Mutating a minibinder against a Nocardia DUF1870 family protein

The target is a DUF1870 family protein from Nocardia, possibly a single domain of it: MGDTSANRGAAWYRATRKLLGLNDRQWWAEYIGVSSSVVDQWERGKQAIPAHRIEQLAEISAQVLDLIDTTIAAIDAGERGLVLVTYRTNHDYRVAEPGSVFPAAWHEAWTARVVAERPEVELRWAEPASPE

The starting design is a 91-residue minibinder: DIKFYKAIIQSFKNLVQFLEAKASSPSFPFASPNGDEDEVEKLHKFIIIRMARKTIRRLEKLLAKVKDEKLRKEIRELIEKLKKILEKLLQ

This is the structural model for those sequences.
């Protein structure tokens, strides 16, 4: 499938953002540097989504697919009984993954997609981090 | 054009930062029920190495499309960071 950006409209934008666990529209708007009302207008089909915003989200989605595929390959190469760990809160995730700019829900979403493909792998909550 | 590629490059900057942090700290989210830390470390390295290689390939494709020399320099710098991660982990 080559360039299909012309088919990526309002519903695609909202569905993709939610599939990625980027559910908080306010957070996403701040991340990309627009107002949340602009994102709302895009997703309601009231304002055309600029091409660079479509491709920005598509690129994040492609990077997550790479991460999912790579993690599945690692599971297939590893011993049986592996456990995949995810995070209840942004605080827990930020302590565990200080290099990530994304919320814990992003991590939860892609790891859930991994275990959907490998249901024998347990998805488990990380131990809570110490309070800051 | 420039806005188009800047947005895409920013997502790659974030990914490279993510991979650099993971290469420095084995916090990738596997646990072994047997407590085999060596197995978890191998899986951690496997994921980072493959992600770095995939990301280099995607950045090389992007470089072929971008004409702006400042943006091309940013892309090349990201590729070099990923190559350093690979060099470190493949020792």
């Amino acid at each position: 499938m080559g360039d299909t950006s012309a088919n990526r409209g309002a519903a695609w934008y909202r569905a993709t953002r939610k599939l990625l666990g980027l559910n908080d529209r306010q957070w996403w708007a701040e991340y990309i540097g627009v107002s949340s009302s602009v994102v709302d207008q895009w997703e309601r089909g009231k304002q055309a989504i600029p091409a660079h915003r479509i491709e920005q989200l598509a690129e994040i989605s492609a990077q997550v697919l790479d991460l999912i595929d790579t993690t599945i390959a690692a599971i297939d190469a590893g011993e049986r009984g592996l456990v995949l760990v995810t995070y209840r809160t942004n605080h827990d995730y930020r302590v565990a993954e200080p290099g990530s700019v994304f919320p814990a829900a992003w991590h939860e979403a892609w790891t859930a997609r991994v275990v959907a493909e490998r249901p024998e792998v347990e998805l488990r909550w990380a131990e809570p981090a110490s309070p800051e | 054009d420039i806005k188009f590629y800047k947005a895409i490059i920013q997502s790659f900057k974030n990914l490279v930062q993510f991979l650099e942090a993971k290469a420095s700290s084995p916090s990738f989210p596997f646990a072994s029920p047997n407590g085999d830390e060596d197995e978890v470390e191998k899986l951690h390295k496997f994921i980072i190495i493959r992600m770095a290689r995939k990301t280099i390939r995607r950045l090389e494709k992007l470089l072929a499309k971008v004409k702006d020399e400042k943006l091309r320099k940013e892309i090349r710098e990201l590729i070099e960071k990923l190559k350093k991660i690979l060099e470190k982990l493949l020792q």

Every structure and binding outcome here comes from computation rather than experiment.

The binder meets the target through two helices and the loop between them. Helix 1 runs along target His52, Glu55, Gln56, Glu59 and Gln63, then reaches a target loop around Glu97 to Val101. The binder's loop forms backbone hydrogen bonds with target strand residues Val83 and Val85. Helix 2 covers the target from Asp66 to Ala74, and its Arg58 makes a salt bridge with target Glu59. Each round mutates the parent sequence, meaning the best binder design so far.

Round 1. Lysine 42, a helix 2 residue with no lasting target contact, is mutated to arginine. The variant's predicted affinity stays about level with that of the parent sequence. Arginine finds no steady partner either, so the interface probably does not feel the swap, and it is not kept.

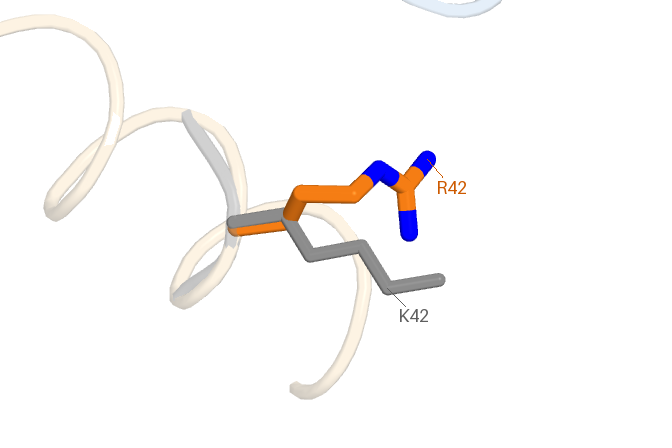
Binder lysine 42 to arginine, with the old side chain gray and the new one orange; target residues, blue in close-ups, are too distant to be drawn. Here and below, any dashes link polar atoms that lie close in one sampled model; the description keeps to bonds found in a majority of the models.

Round 2. The mutations are phenylalanine 4 to lysine and serine 11 to phenylalanine in helix 1, phenylalanine 28 to histidine in the loop, and arginine 58 to lysine in helix 2. On the target, the old residues respectively touch His52 and Glu55, hydrogen-bond to Gln63, rest against Trp110, and pair with Glu59. Compared with the parent sequence, this binder shows a large loss of predicted affinity. Binder Lys4 and Lys58 form salt bridges with target Glu55 and Asp66, and binder Phe11 meets target Ile60 and Gln63. However, the hydrogen bond, the Trp110 contact and the Glu59 pairing disappear, and helix 1 loses contacts with target Gly99 and Ser100. These losses plausibly outweigh the gains, and the set is discarded.

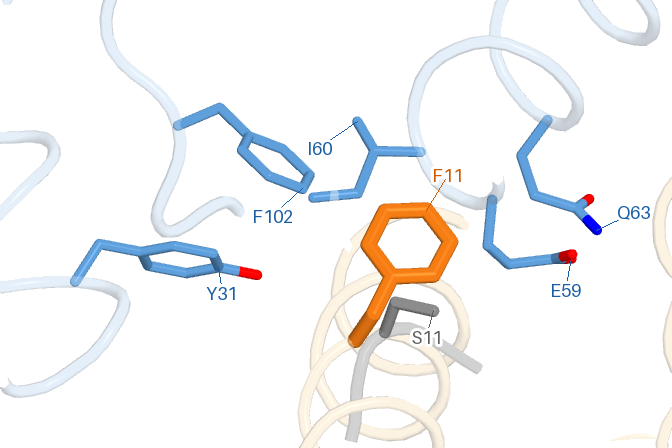
Binder serine 11 to phenylalanine, with target Tyr31, Glu59, Ile60, Gln63 and Phe102.

Round 3. Arginine 50, which lies against target Thr70 from helix 2, is mutated to lysine. One would expect this variant to bind about as tightly as the parent sequence. Lysine keeps the contact, suggesting that either long, positive side chain serves. Binder Lys3 also reaches target His52, and binder Lys54 pairs with target Asp66, without evident benefit. Arginine stays.

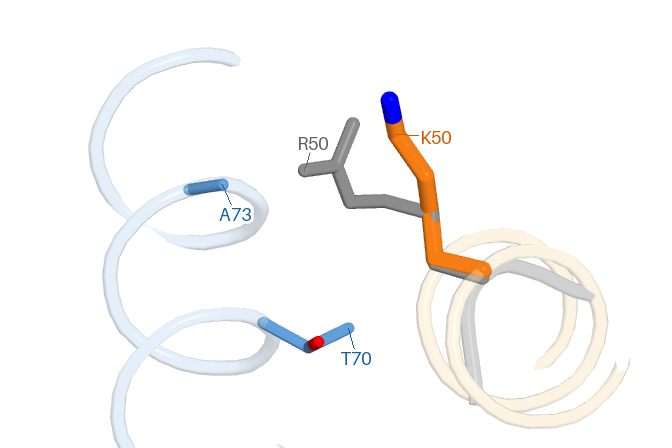
Binder arginine 50 to lysine, beside target Thr70 and Ala73.

Round 4. This round combines phenylalanine 12 to asparagine, lysine 22 to asparagine, serine 27 to lysine and isoleucine 47 to histidine. In helix 1, Phe12 touches target Glu59 and Lys22 pairs with target Glu97. The loop's Ser27 has no steady partner, while Ile47 in helix 2 sits against target Thr70, Thr71 and Ala74. The variant is predicted to bind much worse and is dropped. Binder Asn12 hydrogen-bonds to target Glu59, and binder His47 to both threonines, but the Glu97 salt bridge goes and binder Phe30 leaves target Ile75. The new hydrogen bonds may be poor compensation for lost charge pairing and hydrophobic packing.

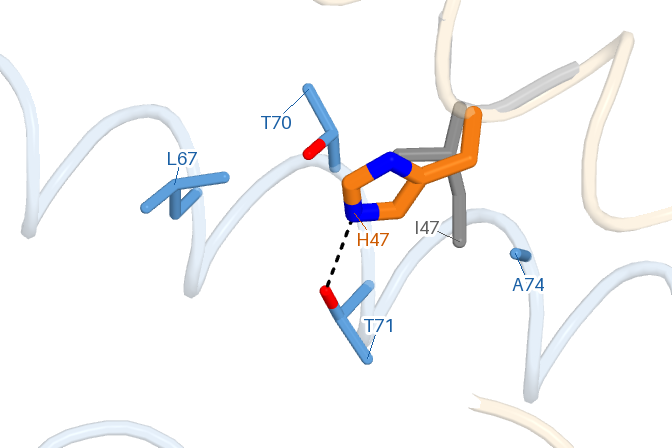
Binder isoleucine 47 to histidine, among target Leu67, Thr70, Thr71 and Ala74.

Round 5. The mutations are phenylalanine 18 to tyrosine, along with aspartate 36, methionine 51 and lysine 54 each to glutamate. Binder Phe18 touches target Ser100, and binder Asp36 lies near target Glu79. In helix 2, Met51 and Lys54 both meet target Asp66, with the methionine also covering Leu67 and Thr70. The combination seems to hurt predicted binding badly and is rejected. Binder Tyr18 reaches target Leu67 and Trp106, while Glu36 has no stable contact. Binder Glu51 hydrogen-bonds to target Thr70, but it and Glu54 both put negative charge beside target Asp66. Repulsion is a likely cause, although neither mutation is tested alone.

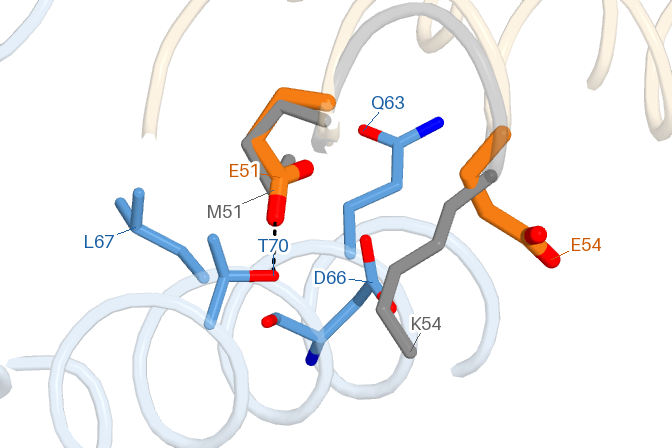
Binder methionine 51 and lysine 54 to glutamate, facing target Gln63, Asp66, Leu67 and Thr70.

Round 6. Alanine 7, which touches target His52 and Gln56 from helix 1, is mutated to asparagine. What follows for modelled binding is no net effect. Asparagine retains only the Gln56 contact, while binder Gln17 settles against target Gly99. The site apparently tolerates a small polar residue, but alanine remains.

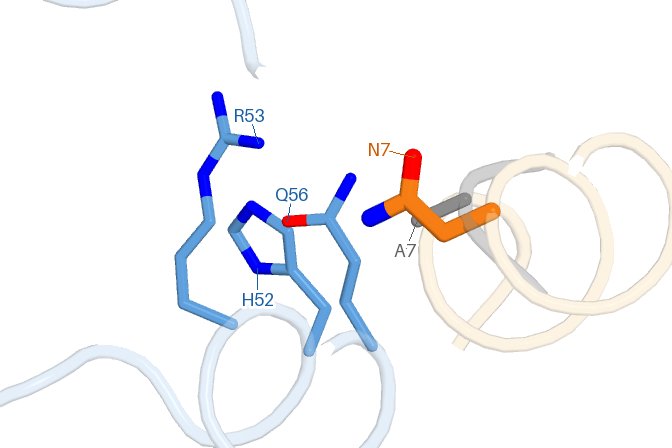
Binder alanine 7 to asparagine, near target His52, Arg53 and Gln56.

Round 7. Leucine 15, a helix 1 residue resting on target Gln63, is mutated to arginine. Predicted affinity sinks far below that of the parent sequence, so leucine stays. Arginine still touches Gln63, but target Glu59 loses both its contact with binder Ile8 and its salt bridge with binder Arg58, which now lies against target Ala62. One inference is that the long, positive newcomer displaces Arg58.

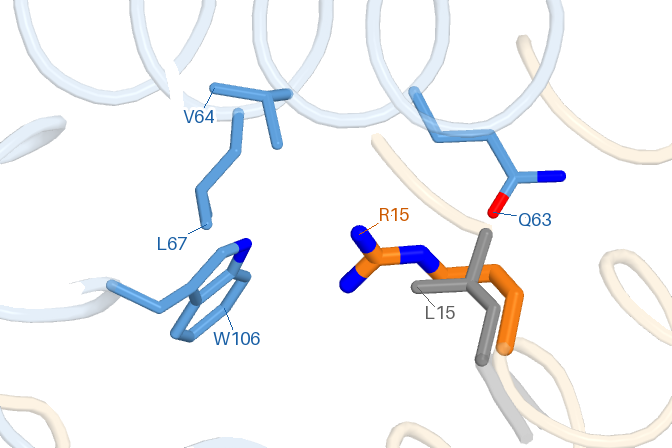
Binder leucine 15 to arginine, with target Gln63, Val64, Leu67 and Trp106.

Round 8. The mutations are isoleucine 8 to glutamine, serine 11 to asparagine, phenylalanine 12 to tyrosine and methionine 51 to isoleucine. The old helix 1 residues line target Glu55, Glu59 and Gln63, while the methionine covers target Asp66, Leu67 and Thr70. Against the parent sequence, this binder shows a steep loss of computed affinity and is set aside. Binder Asn11 and Tyr12 hydrogen-bond to the target's Gln56 backbone and Glu59, respectively. Yet binder Gln8 loses touch, Ile51 misses target Leu67, and the Arg58 salt bridge breaks again. Any of these losses could contribute.

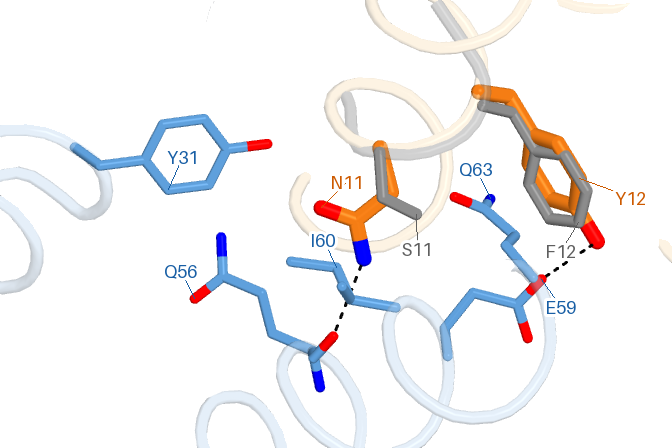
Binder serine 11 to asparagine and phenylalanine 12 to tyrosine, with target Tyr31, Gln56, Glu59, Ile60 and Gln63.

Round 9. This round takes asparagine 14 to aspartate, phenylalanine 18 to lysine, phenylalanine 28 to tyrosine and arginine 50 to glutamine. The asparagine hydrogen-bonds to target Tyr31 and touches Val101, and the others meet target Ser100, Trp110 and Thr70, respectively. One would expect this variant to bind far more weakly than the parent sequence, which is retained. It cannot be placed reliably on the target, so no contacts explain the result.

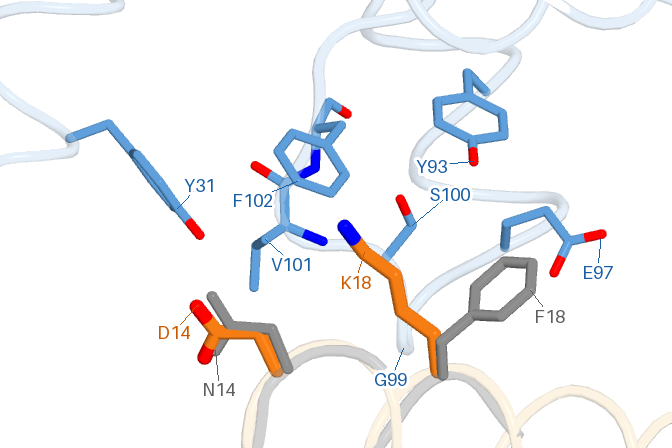
Binder phenylalanine 18 to lysine and asparagine 14 to aspartate, laid onto the earlier design's pose near target Tyr31, Glu97, Ser100 and Val101.

Round 10. The mutations are alanine 7 to arginine, phenylalanine 30 to glutamine, leucine 43 to alanine and methionine 51 to histidine. The loop's Phe30 sits against target Thr71, Ile75 and Leu84, and Leu43 in helix 2 against target Ala74 and Leu82. Binder Ala7 meets target His52 and Gln56, and Met51 the target patch around Leu67. The variant is predicted to bind worse and is not kept. It adopts a different pose, with binder Arg7 hydrogen-bonding to target Tyr31 and binder His51 to target Asp66 and Asp69. Binder Gln30 and Ala43 have no steady partners, suggesting that the larger hydrophobic residues help hold the original arrangement.

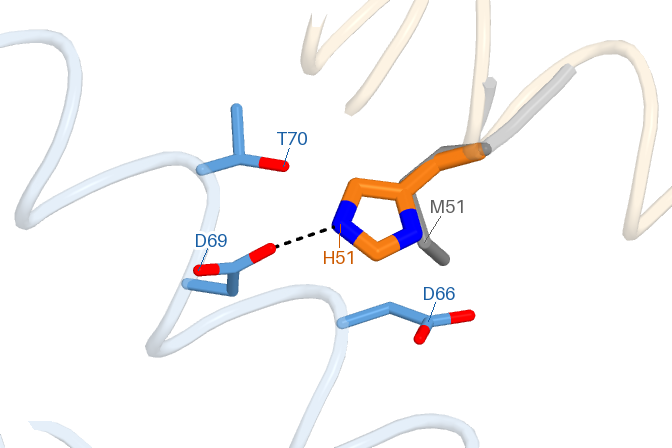
Binder methionine 51 to histidine near target Asp66, Asp69 and Thr70, with the old binder laid onto the new pose.

Round 11. Serine 32 to tyrosine, at a loop position without stable contacts, joins phenylalanine 46 to leucine, isoleucine 47 to asparagine and lysine 54 to leucine. Together the old helix 2 residues cover target Asp66, Thr70, Thr71, Ala73 and Ala74. These changes seem to hurt modelled binding severely and are discarded. The binder shifts, Leu46 has no lasting contact, and the other new residues only graze the target. Helix 1 also loses its links to target Glu97, Gly99 and Ser100, so weakened helix 2 packing may unsettle distant contacts.

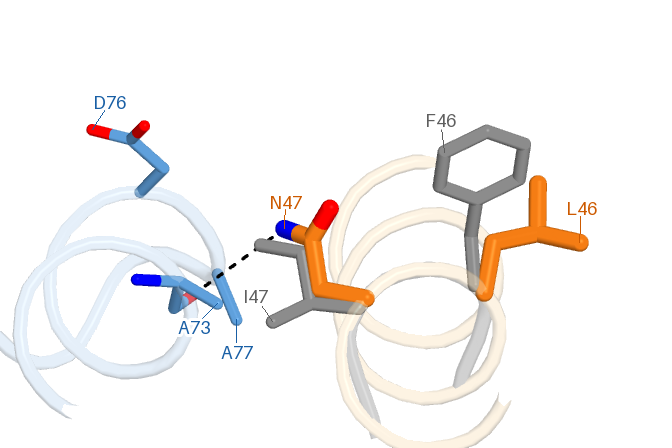
Binder isoleucine 47 to asparagine and phenylalanine 46 to leucine near target Ala73, Asp76 and Ala77, with the old binder laid onto the new pose.

Round 12. Phenylalanine 4, lying against target His52 and Glu55 near the start of helix 1, is mutated to threonine. What follows is an enhancement of predicted binding, and this variant becomes the parent sequence. Threonine keeps both contacts, binder Lys3 gains target His52, and binder Ile8 leaves target Glu55. A small polar residue may suit this polar patch better than an aromatic ring does, though the contacts alone do not explain the gain.

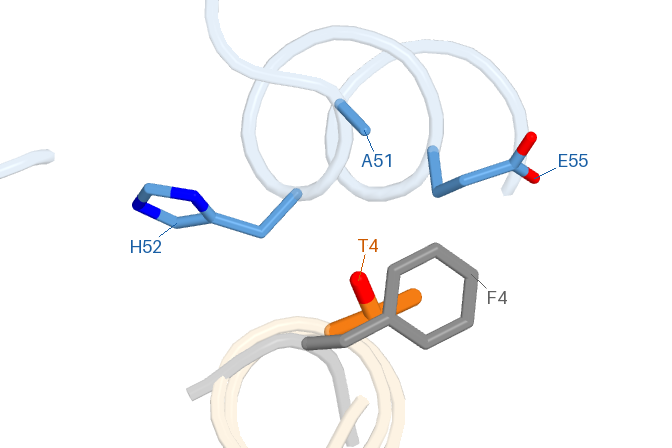
Binder phenylalanine 4 to threonine, beside target Ala51, His52 and Glu55.

Round 13. The mutations are isoleucine 8 to leucine, serine 11 to valine, leucine 15 to glutamine and proline 29 to leucine. In the current parent sequence, Ile8 touches target Glu59, Ser11 only brushes the target helix, and Leu15 meets target Gln63. The loop's Pro29 touches target Val85 and His107. Predicted affinity rises above that of the parent sequence, and all four mutations are carried forward. Binder Leu8 spans target Glu55 and Glu59, Val11 fits against target Glu59 and Ile60, and Gln15 keeps target Gln63. Binder Leu29 reaches target Leu84 and Trp110 while preserving the backbone hydrogen bond to Val85. Fuller nonpolar packing plausibly outweighs the loss of a salt bridge that the parent's Arg58 makes with target Asp66, but no single mutation can be credited.

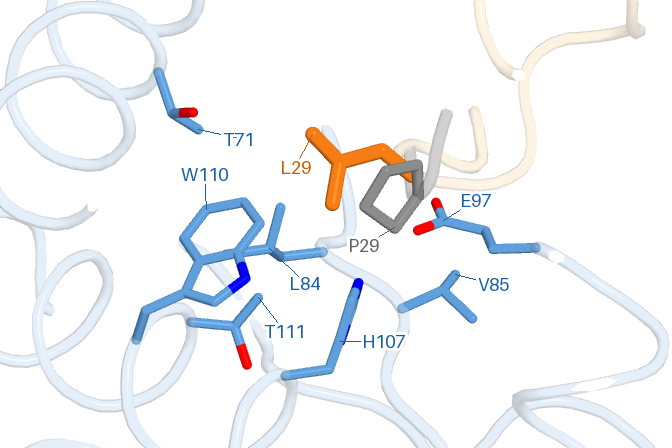
Binder proline 29 to leucine, with target Leu84, Val85, His107 and Trp110.

Round 14. Leucine 43, which touches target Ala74, Gly78 and Leu82 from helix 2, is mutated to isoleucine. Compared with the parent sequence, the variant shows essentially no change in predicted affinity. Isoleucine holds only Leu82, which may be hydrophobic contact enough. Leucine is retained.

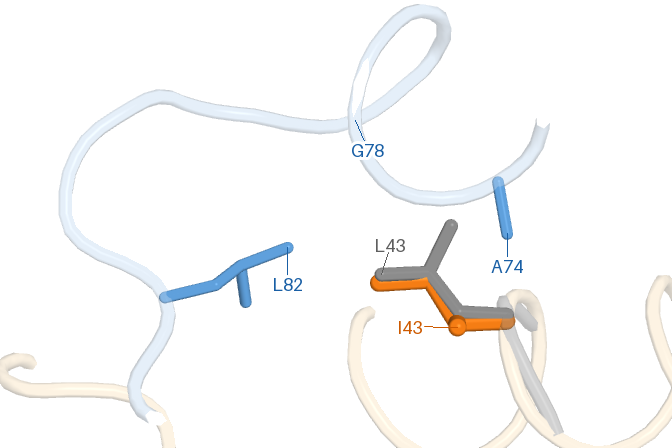
Binder leucine 43 to isoleucine, near target Ala74, Gly78 and Leu82.

Round 15. Glutamate 39 in helix 2 is mutated to tyrosine. The glutamate hydrogen-bonds to the backbone of target Glu79 but also sits near its negative charge. One would expect the variant to bind about as tightly as the parent sequence, which stands. Tyrosine lies against target Gly78 and Leu82, while binder Leu43 loses Gly78. New packing and reduced repulsion may simply balance the lost contacts.

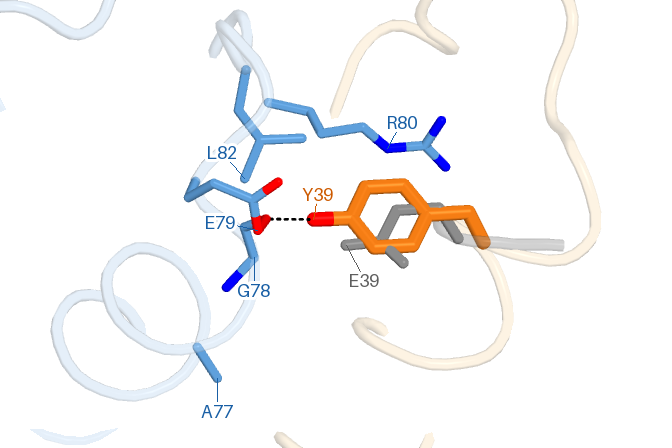
Binder glutamate 39 to tyrosine, with target Ala77, Gly78, Glu79, Arg80 and Leu82.

Round 16. Lysine 3, touching target His52 from helix 1, is mutated to methionine. The change seems to do nothing appreciable to predicted binding, and lysine stays. Methionine makes the same contact, so the charge is probably unimportant here.

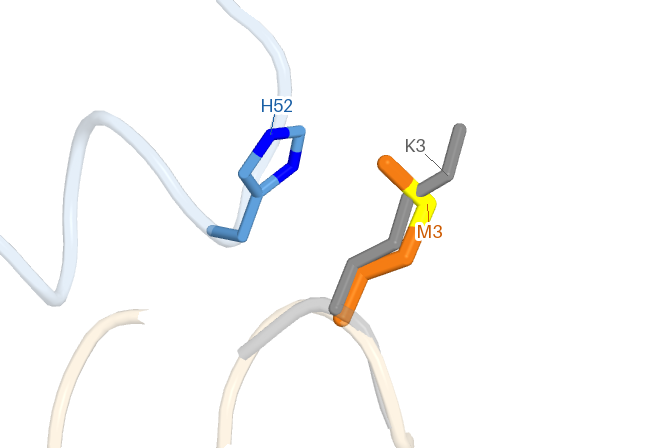
Binder lysine 3 to methionine, beside target His52.

The best design comes from round 13 and is predicted to bind far better than the start. It carries phenylalanine 4 to threonine, isoleucine 8 to leucine, serine 11 to valine, leucine 15 to glutamine and proline 29 to leucine.

Its sequence is: DIKTYKALIQVFKNQVQFLEAKASSPSFLFASPNGDEDEVEKLHKFIIIRMARKTIRRLEKLLAKVKDEKLRKEIRELIEKLKKILEKLLQ

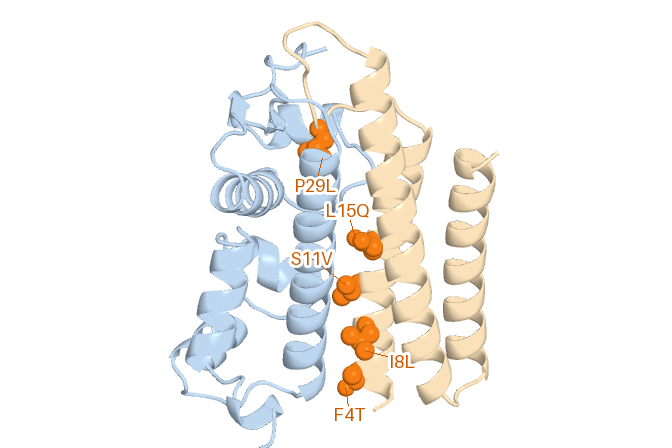
The final complex, with the target pale blue, the binder pale orange and side chains that differ from the start as orange spheres.

In binder helix 1, the predictions favor small, polar threonine at position 4, the only gain isolated to one mutation. As a group, they also favor aliphatic residues at 8 and 11, neutral glutamine at 15, and a loop leucine at 29 against target Leu84 and Trp110. The favored design retains backbone pairing through binder positions 29 and 31, hydrophobic side chains at 18, 28, 30, 43, 46, 47 and 51, and the hydrogen bond from Asn14 to target Tyr31. Positive residues at binder positions 22 and 58 complement target Glu97 and Glu59, while positions 3, 7, 39, 42 and 50 tolerate the single mutations tried.

The predictions disfavor arginine at binder position 15. With less certainty, because the mutations come in groups, they also argue against acidic residues facing target Asp66 and against polar replacements at binder positions 30, 47 and 51, even when these add hydrogen bonds.